The starting design is an 85-residue minibinder with three helices, modelled against a GntR family transcriptional regulator from Chloroflexota.

Target: MNVRASVPVTVTDYVTRSIRERILSGAYLPGAKLDQQMLVEEFGASLIPVRESLRQLEAQGFVRLYPHKGAYVAELSLAEVKEIYFVRELLEESATRLAVPRLSAEDKTRLRQRLKQMEQATASGDYAQLLDLNRDFHFIIYEAGDNRLLVELIRGLWDRSSRYRHLYTYLPDRAPRALREHKRIYSLCISSDAEAAARAVRNNVRQTVRGLVPVLRARLAEKKSFAG

Starting design: SARIERLARRDYRRHLALRNRRMRRVERLIRRNGRLTPIERGIYAQIQRLDRRRRASTSADVKARLAAPESALANILAGFLKERQ

Folding the sequences together gives this model.
Amino acid sequence: MNVRASVPVTVTDYVTRSIRERILSGAYLPGAKLDQQMLVEEFGASLIPVRESLRQLEAQGFVRLYPHKGAYVAELSLAEVKEIYFVRELLEESATRLAVPRLSAEDKTRLRQRLKQMEQATASGDYAQLLDLNRDFHFIIYEAGDNRLLVELIRGLWDRSSRYRHLYTYLPDRAPRALREHKRIYSLCISSDAEAAARAVRNNVRQTVRGLVPVLRARLAEKKSFAG
Amino acid sequence: SARIERLARRDYRRHLALRNRRMRRVERLIRRNGRLTPIERGIYAQIQRLDRRRRASTSADVKARLAAPESALANILAGFLKERQ
């Protein structure tokens, strides 16, 4: 069994994961209204955990909360993907360049550990673990640069693109390709080549959007239902 | 935790039903289009891998967590097939 986090810690954790999975599967279509009372009844949960879940999902880009209108499943948008990833390319390239000369021996050990775990998760097809490992690997680098505002901005963009990251992980051939890209980034970090590492991180981000465009176009070809 | 298990069984039934409906659509589109393109074959193979893991599990939570991406990939595959029809 390669699903290690199969048991949620709290009711809120389960509700959040369940709604996210329904959005990803299409049980909840883009643009659909997520009625809070219906969610309360469906999950047998009180309003507080449901509202907490919706706030977490908004932070992850799965849900939009509108004043006076409620919660809606976020729309999928090619334009949004291109805009987010354009900014991510620039910021993460800069953050990598800043970080590489400052990576400690402990940082380099943690990067190697994450890379080895990515290799194992790729071989076993543990895509949920790959999402976490991918994020951890990148943020070990970015946090080493000691520019808190830059890291906070990057984190926000990663959060907003979370639904695209979830989709990307399951695509055929993307996990082995991503593993090769991360091995190259690691090698350049170890050799302290800040400029080459920065370009390799930028390329990793760029290749993600190139892989997503045809998939999103195909996904958007399916009509959404009207919100009830 | 008994409550979470009950919710997981219900989620599994929901995702499995959606996955099965979408796979029936995929199968119909494949019959009309014939050969799969390389990307379509890759997606189909990925669905099959997830299906095998789901069937091998005894945990409703794990089954639900595998059925959801199966359904998502089936929808994507249907979109590719429909675009070239």

The binder's first helix lies along the target's Tyr14, Arg22 and Ser25. Its second reaches target Tyr127 and Pro172, and its third runs from target Arg17 past Tyr170 to Val215 and Glu222. All structures and outcomes here come from computation, not from an assay. Each round edits the working design, the best so far, and is compared with it.

Round 1 changes isoleucine 4 to valine and phenylalanine 80 to methionine. Ile4, in the first helix, rests on target Tyr14, and Phe80, in the third, covers target Pro214, Val215 and Ala218. Would the complex be more or less stable?

Result: Less stable, by prediction, so both edits are dropped. Val4 still meets Tyr14, but Met80 misses Ala218. Either side chain may bury less nonpolar surface than the one it replaces.

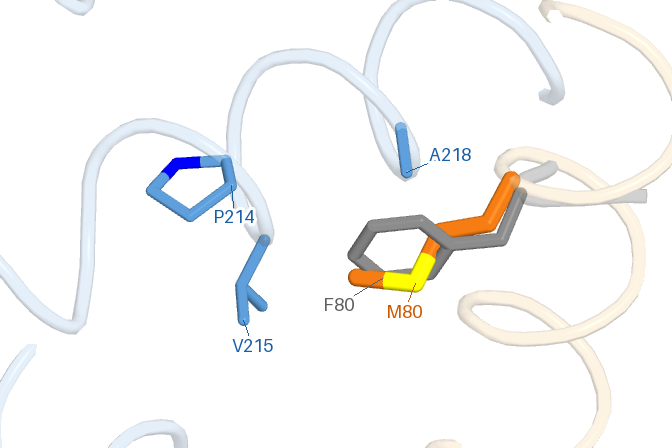
Phenylalanine 80 to methionine beside target Pro214, Val215 and Ala218, with the old side chain gray, the new one orange and the target's residues blue. Dashes in these pictures mark polar contacts in a single prediction; only those that persist from model to model count as bonds in the text.

Round 2 changes aspartate 11 to asparagine. From the first helix, Asp11 hydrogen-bonds to target Tyr14 and Ser18 and forms a salt bridge with target Arg22. How would you characterise the effect on binding?

Result: Strongly unfavourable in the model, which cannot place the binder with confidence. Asparagine has aspartate's shape without its charge, so the pairing with Arg22 probably anchors this helix. Asp11 stays.

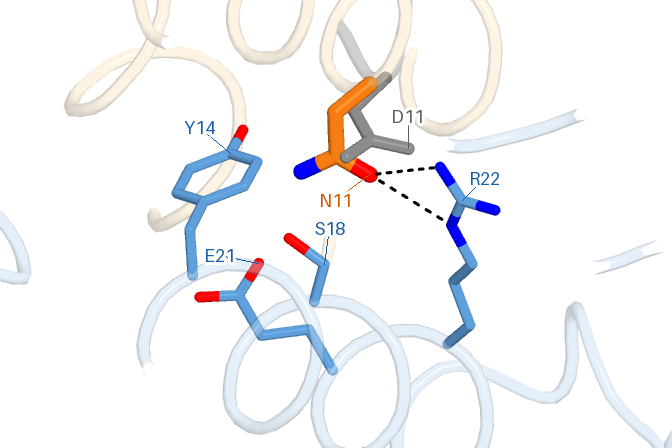
Aspartate 11 to asparagine, with target Tyr14, Ser18 and Arg22.

Round 3 changes leucine 7 to glutamine and glutamate 83 to aspartate. Leu7 sits against target Tyr14 and Phe43, with a backbone hydrogen bond to Tyr14. Glu83 only grazes the target around Ala218. Would ordering this variant give a better binder?

Result: No, a far worse one is predicted, with no reliable placement, and it is discarded. A polar amide against two aromatic rings is the likelier cause, though neither edit is tested alone.

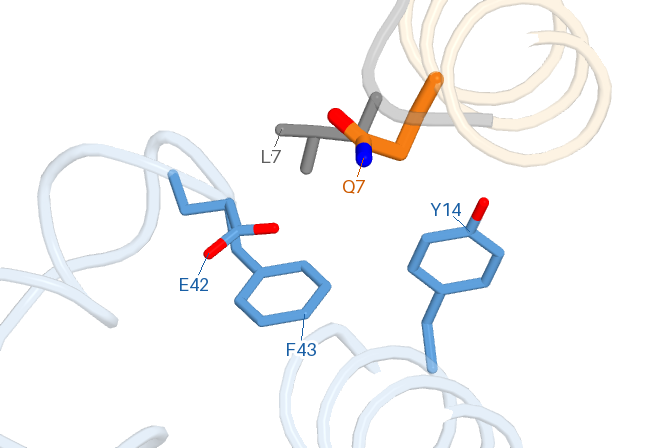
Leucine 7 to glutamine, with target Tyr14, Glu42 and Phe43.

Round 4 changes leucine 50 to isoleucine, at a second-helix position without lasting target contact. What happens to the stability of the complex?

Result: It is predicted to be about equally stable. Ile50 just brushes target Tyr170, and binder Arg10 gains a salt bridge to target Glu42. Similar hydrophobic side chains seem interchangeable here, and Leu50 remains.

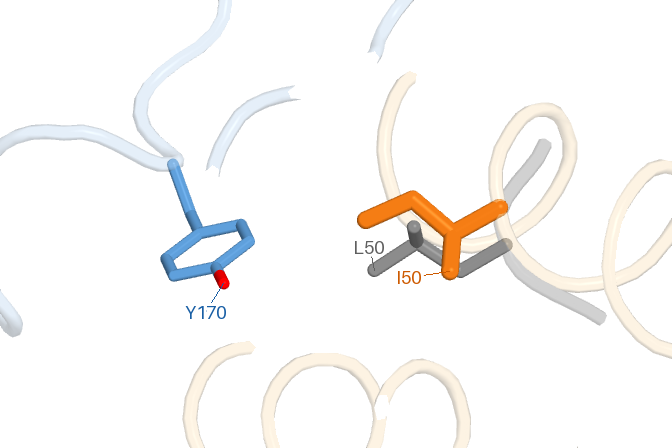
Leucine 50 to isoleucine, with target Tyr170.

Round 5 changes asparagine 75 to methionine. Asn75, in the third helix, leans on target Glu222. What is the effect on binding?

Result: Favourable, as computed binding improves. Met75 touches target Arg219 as well as Glu222, and binder Ala78 also settles against Glu222. Methionine can plausibly lie along the carbon stems of these charged residues. It enters the working design.

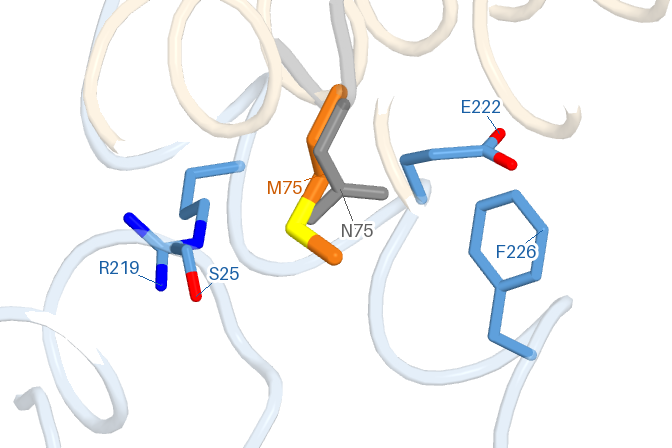
Asparagine 75 to methionine, with target Arg219 and Glu222.

Round 6 changes arginine 10 to tyrosine, arginine 65 to methionine and methionine 75 to glutamine. Arg10 hydrogen-bonds to the backbone of target Glu42, Arg65 lies against the like-charged target Arg17, and Met75 contacts target Arg219 and Glu222. Would this be a better binder to order?

Result: No, it is predicted to be much worse, and its position on the target is uncertain. Three contact sites change at once, so none can be singled out. No edit is kept.

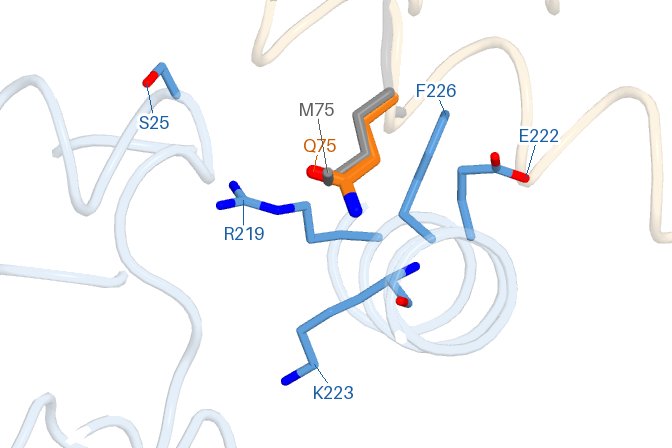
Methionine 75 to glutamine, laid onto the earlier design's pose, with target Arg219 and Glu222.

Round 7 changes aspartate 61 to tyrosine and serine 71 to threonine, both in the third helix. Asp61 forms a salt bridge with target Arg17, while Ser71 hardly reaches target Ser25. Would the complex gain or lose stability?

Result: It gains predicted stability, and both edits are carried forward. Tyr61 lies against target Pro8 and Tyr14 and hydrogen-bonds to Arg17, while Thr71 rests on Ser25. Binder Arg65 now pairs with target Glu21. The added packing may outweigh the lost salt bridge, though the credit cannot be divided.

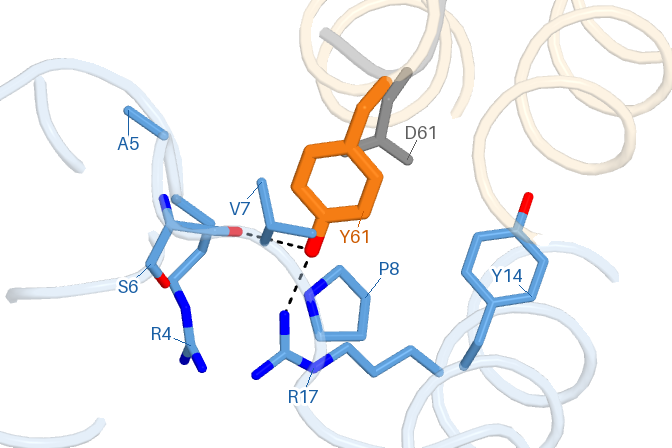
Aspartate 61 to tyrosine, with target Pro8, Tyr14 and Arg17.

Round 8 changes arginine 3 to tyrosine, leucine 18 to asparagine and arginine 25 to leucine, all in the first helix. Arg3 touches target Val11 and hydrogen-bonds to the Gly44 backbone. Leu18 covers target Ser25 and Ala27. Arg25 meets target Phe226 and pairs with Glu222. How does binding respond?

Result: The predicted effect is neutral, and the working design stands. Tyr3 keeps only Val11, Asn18 hydrogen-bonds to the Ser25 backbone, and Leu25 scarcely reaches Glu222. New salt bridges from binder Arg22 and Lys82 to Glu222 may offset the losses.

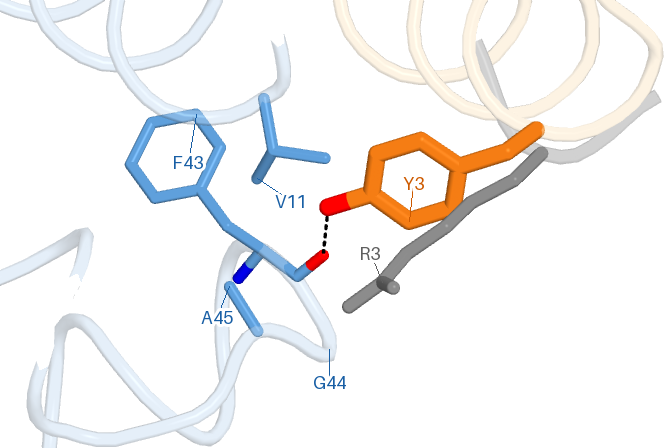
Arginine 3 to tyrosine, with target Val11, Phe43 and Gly44.

Round 9 changes arginine 25 to tryptophan, alanine 72 to asparagine and methionine 75 to histidine. Arg25 contacts target Glu222 and Phe226. In the third helix, Ala72 skims target Leu24, Ser25 and Leu167, and Met75 rests on target Gly26 and Arg219. Would ordering these edits give a better binder?

Result: Yes, a better binder is predicted, and all three are adopted. Trp25 hydrogen-bonds to Glu222 and lies against target Lys224 and Phe226. Asn72 and His75 both hydrogen-bond to Arg219, with Asn72 also bonding to the backbone of Leu167 and His75 to that of Arg219 and Glu222. Binder Leu18 and Arg21 now reach Phe226 too. Together, the edits appear to secure the target's C-terminal tail.

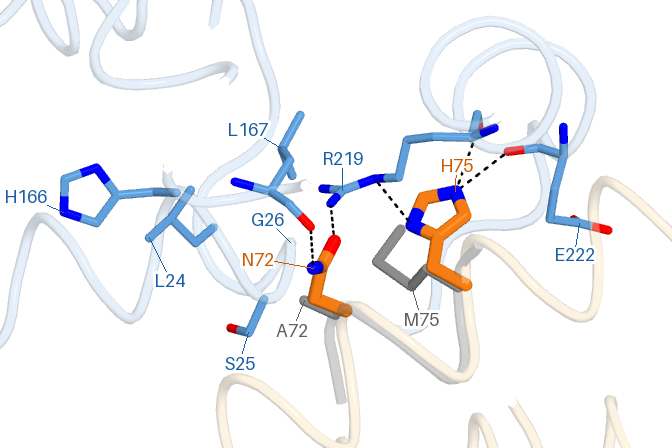
Methionine 75 to histidine and alanine 72 to asparagine, with target Leu167, Arg219 and Glu222.

Round 10 changes glycine 42 to tryptophan, isoleucine 43 to histidine and threonine 58 to leucine. In the second helix, Gly42 grazes target Pro172 and Ile43 sits on target Leu171 and Pro172. Thr58, in a loop, has no stable contact. Would the complex be more or less stable?

Result: Much less stable by prediction, with no trustworthy arrangement, so the edits are dropped. Bulk at 42 or polarity at 43 could disturb this nonpolar contact, but the causes cannot be separated.

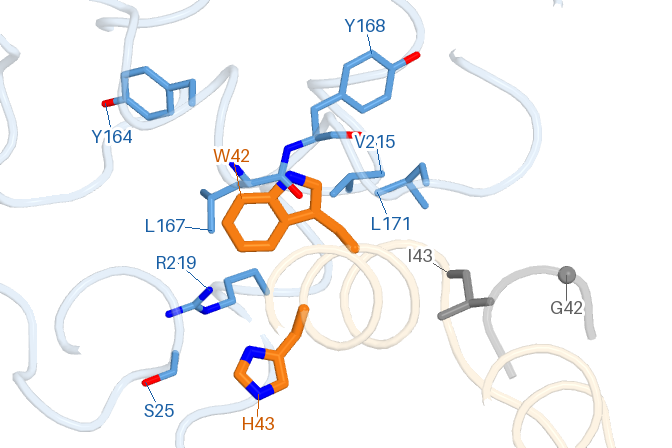
Isoleucine 43 to histidine and glycine 42 to tryptophan, laid onto the earlier design's pose, with target Leu167, Tyr168 and Leu171.

Round 11 changes alanine 8 to isoleucine and arginine 22 to lysine, both in the first helix. Ala8's backbone hydrogen-bonds to target Tyr14. Binder Arg22 bonds to the backbone of target Lys224 and touches Phe226. How would you characterise the effect?

Result: Very unfavourable for predicted binding, and neither edit is kept. Ile8 presses on Tyr14 without the hydrogen bond, and binder Tyr61 loses that ring. Lys22 keeps Phe226 but trades the backbone bond for a salt bridge to target Glu222. Crowding at Tyr14 or a looser tail could be responsible.

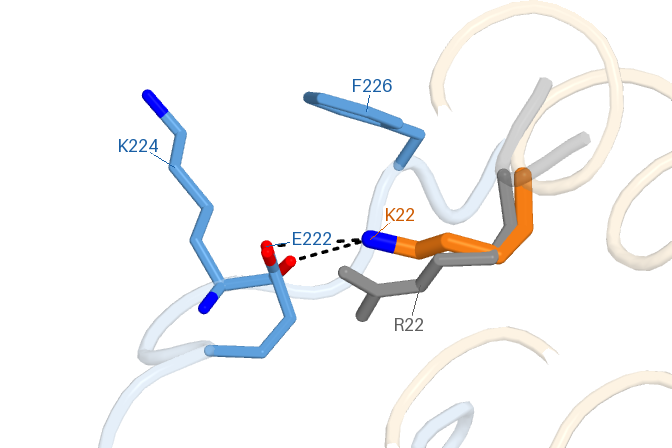
Arginine 22 to lysine, with target Glu222, Lys224 and Phe226.

Round 12 changes leucine 7 to methionine and leucine 18 to serine. Leu7 contacts target Tyr14 and Phe43, and Leu18 spans target Ser25, Ala27 and Phe226. Is this a better binder to order?

Result: No, the model expects a far worse one, and both leucines stay. Met7 retains the packing but loses the backbone hydrogen bond to Tyr14, while Ser18 holds no lasting contact. Losing Leu18 may matter more now that it supports Phe226 than it did in round 8, though Met7 could contribute.

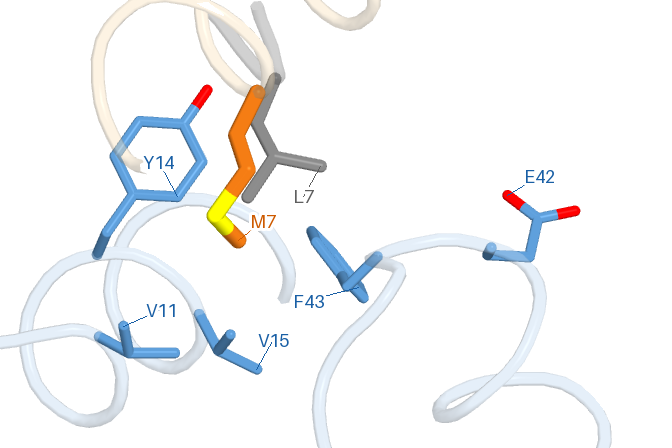
Leucine 7 to methionine, with target Tyr14 and Phe43.

Round 13 changes valine 62 to alanine. Val62, in the third helix, touches target Ala5. Does the stability of the complex change?

Result: It is about equally stable in the prediction. Ala62 gives up the contact, suggesting that this edge of the interface contributes little. Val62 is retained.

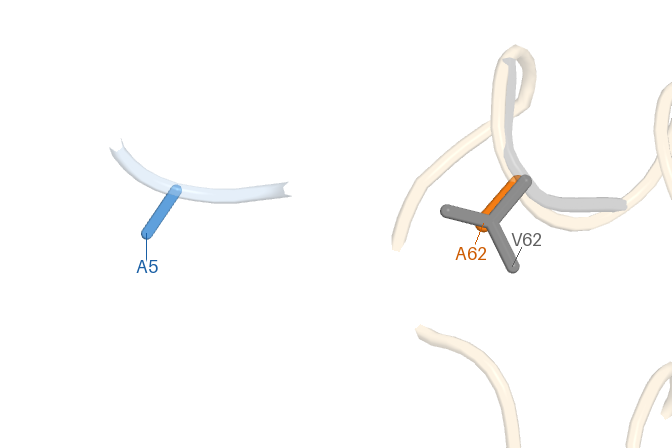
Valine 62 to alanine, with target Ala5.

Round 14 changes leucine 73 to tyrosine. From the third helix, Leu73 nestles against target Tyr170 and Leu171. What does this do to binding?

Result: Predicted binding suffers greatly, so Leu73 stays. Tyr73 keeps Leu171, reaches target Tyr127 and hydrogen-bonds to the Tyr170 backbone. However, binder Arg21, Arg22 and Trp25 each lose a contact with the tail. The larger ring may shift how the binder sits.

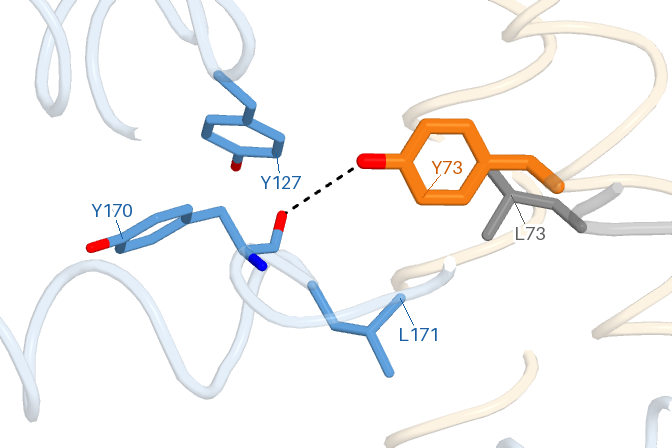
Leucine 73 to tyrosine, with target Tyr127, Tyr170 and Leu171.

Round 15 changes alanine 64 to tyrosine and isoleucine 76 to tryptophan, both in the third helix. Ala64 is just within reach of target Glu21, and Ile76 sits on target Val215 and Arg219. Would ordering the pair give a better binder?

Result: No, a much worse one is predicted, and the pair is dropped. Tyr64 hydrogen-bonds to target Ser18, and Trp76 adds target Leu167 and Leu216. Yet the first helix loses packing, and like charges approach: binder Arg10 to target Arg22, and binder Asp11 to target Glu42. The added bulk probably displaces that helix.

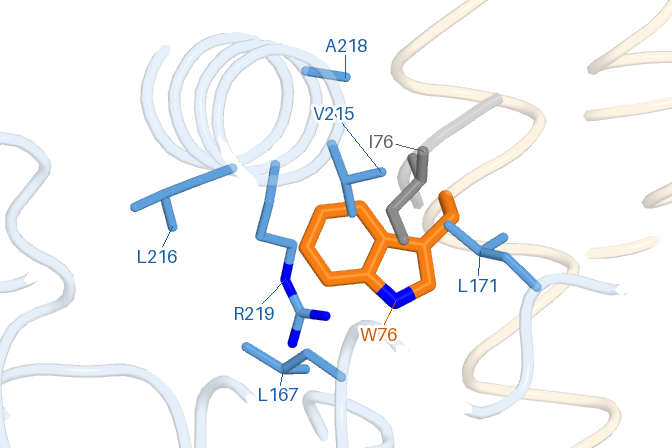
Isoleucine 76 to tryptophan, with target Leu167, Val215, Leu216 and Arg219.

Round 16 changes leucine 18 to arginine, where the leucine bridges target Ser25, Ala27 and Phe226. Would the complex be more or less stable?

Result: Far less stable, as modelled, so Leu18 remains. Arg18 keeps only Ala27, binder Arg21 lets go of Phe226, and the like-charge pairs of round 15 reappear. A long, charged side chain seems a poor fit for this largely nonpolar site.

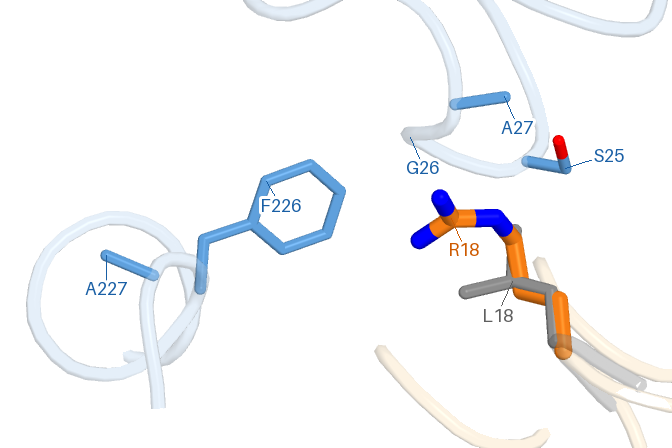
Leucine 18 to arginine, with target Ser25, Ala27 and Phe226.

Round 17 changes alanine 78 to tyrosine. Ala78, in the third helix, touches target Glu222. How is binding affected?

Result: Predicted binding is essentially unaltered, and Ala78 stays. Tyr78 lies against target Phe226, but binder Leu18 and Arg21 lose that residue, so the ring apparently replaces existing contacts.

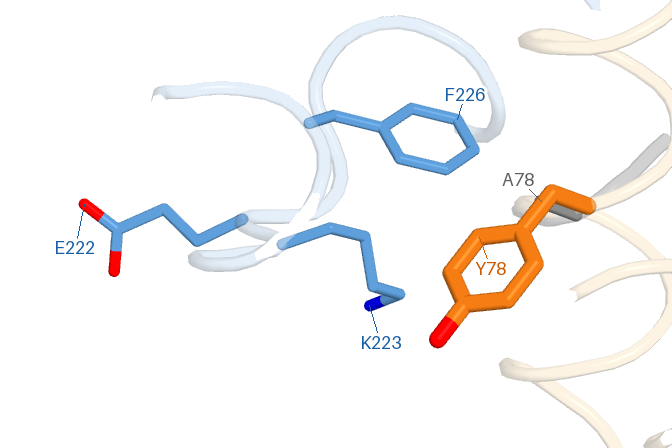
Alanine 78 to tyrosine, with target Glu222 and Phe226.

The best design overall is the one from round 9, carrying Trp25, Tyr61, Thr71, Asn72 and His75. Its modelled interface is confident, and it is predicted to bind far better than the start.

Final design: SARIERLARRDYRRHLALRNRRMRWVERLIRRNGRLTPIERGIYAQIQRLDRRRRASTSAYVKARLAAPETNLAHILAGFLKERQ

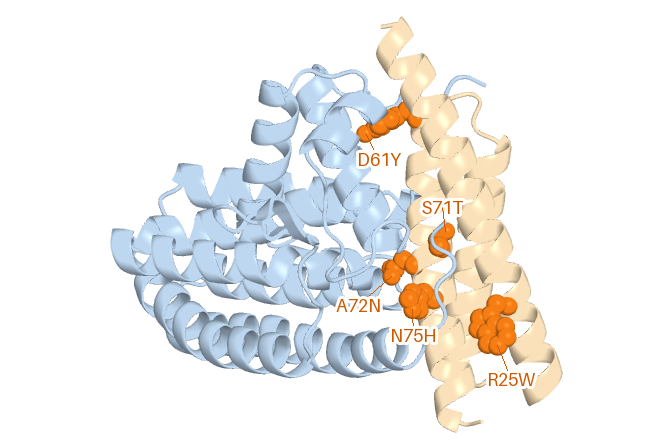
The whole final complex, with the target pale blue, the binder pale orange and the side chains that differ from the start as orange spheres.

Against this target, the predictions favour a negative charge at binder position 11, facing target Tyr14, Ser18 and Arg22. They favour leucine at 18 and 73, against target Phe226 and Tyr170 respectively. With less certainty, since these were edited in groups, they favour nonpolar Leu7, Ile43, Ile76 and Phe80, a small residue at 8, and arginine at 22.

The predicted gains come with Tyr61 and Thr71 along the target's N-terminal region, and with Trp25, Asn72 and His75, which combine packing and hydrogen bonds around target Leu167 and the stretch from Arg219 to Phe226. Binder positions 50, 62 and 78 tolerate the edits tried. The predictions argue against neutralising Asp11, putting arginine at 18, or adding large rings at 73 or at 64 and 76 together, where new local contacts come at the expense of the first helix's hold on the target.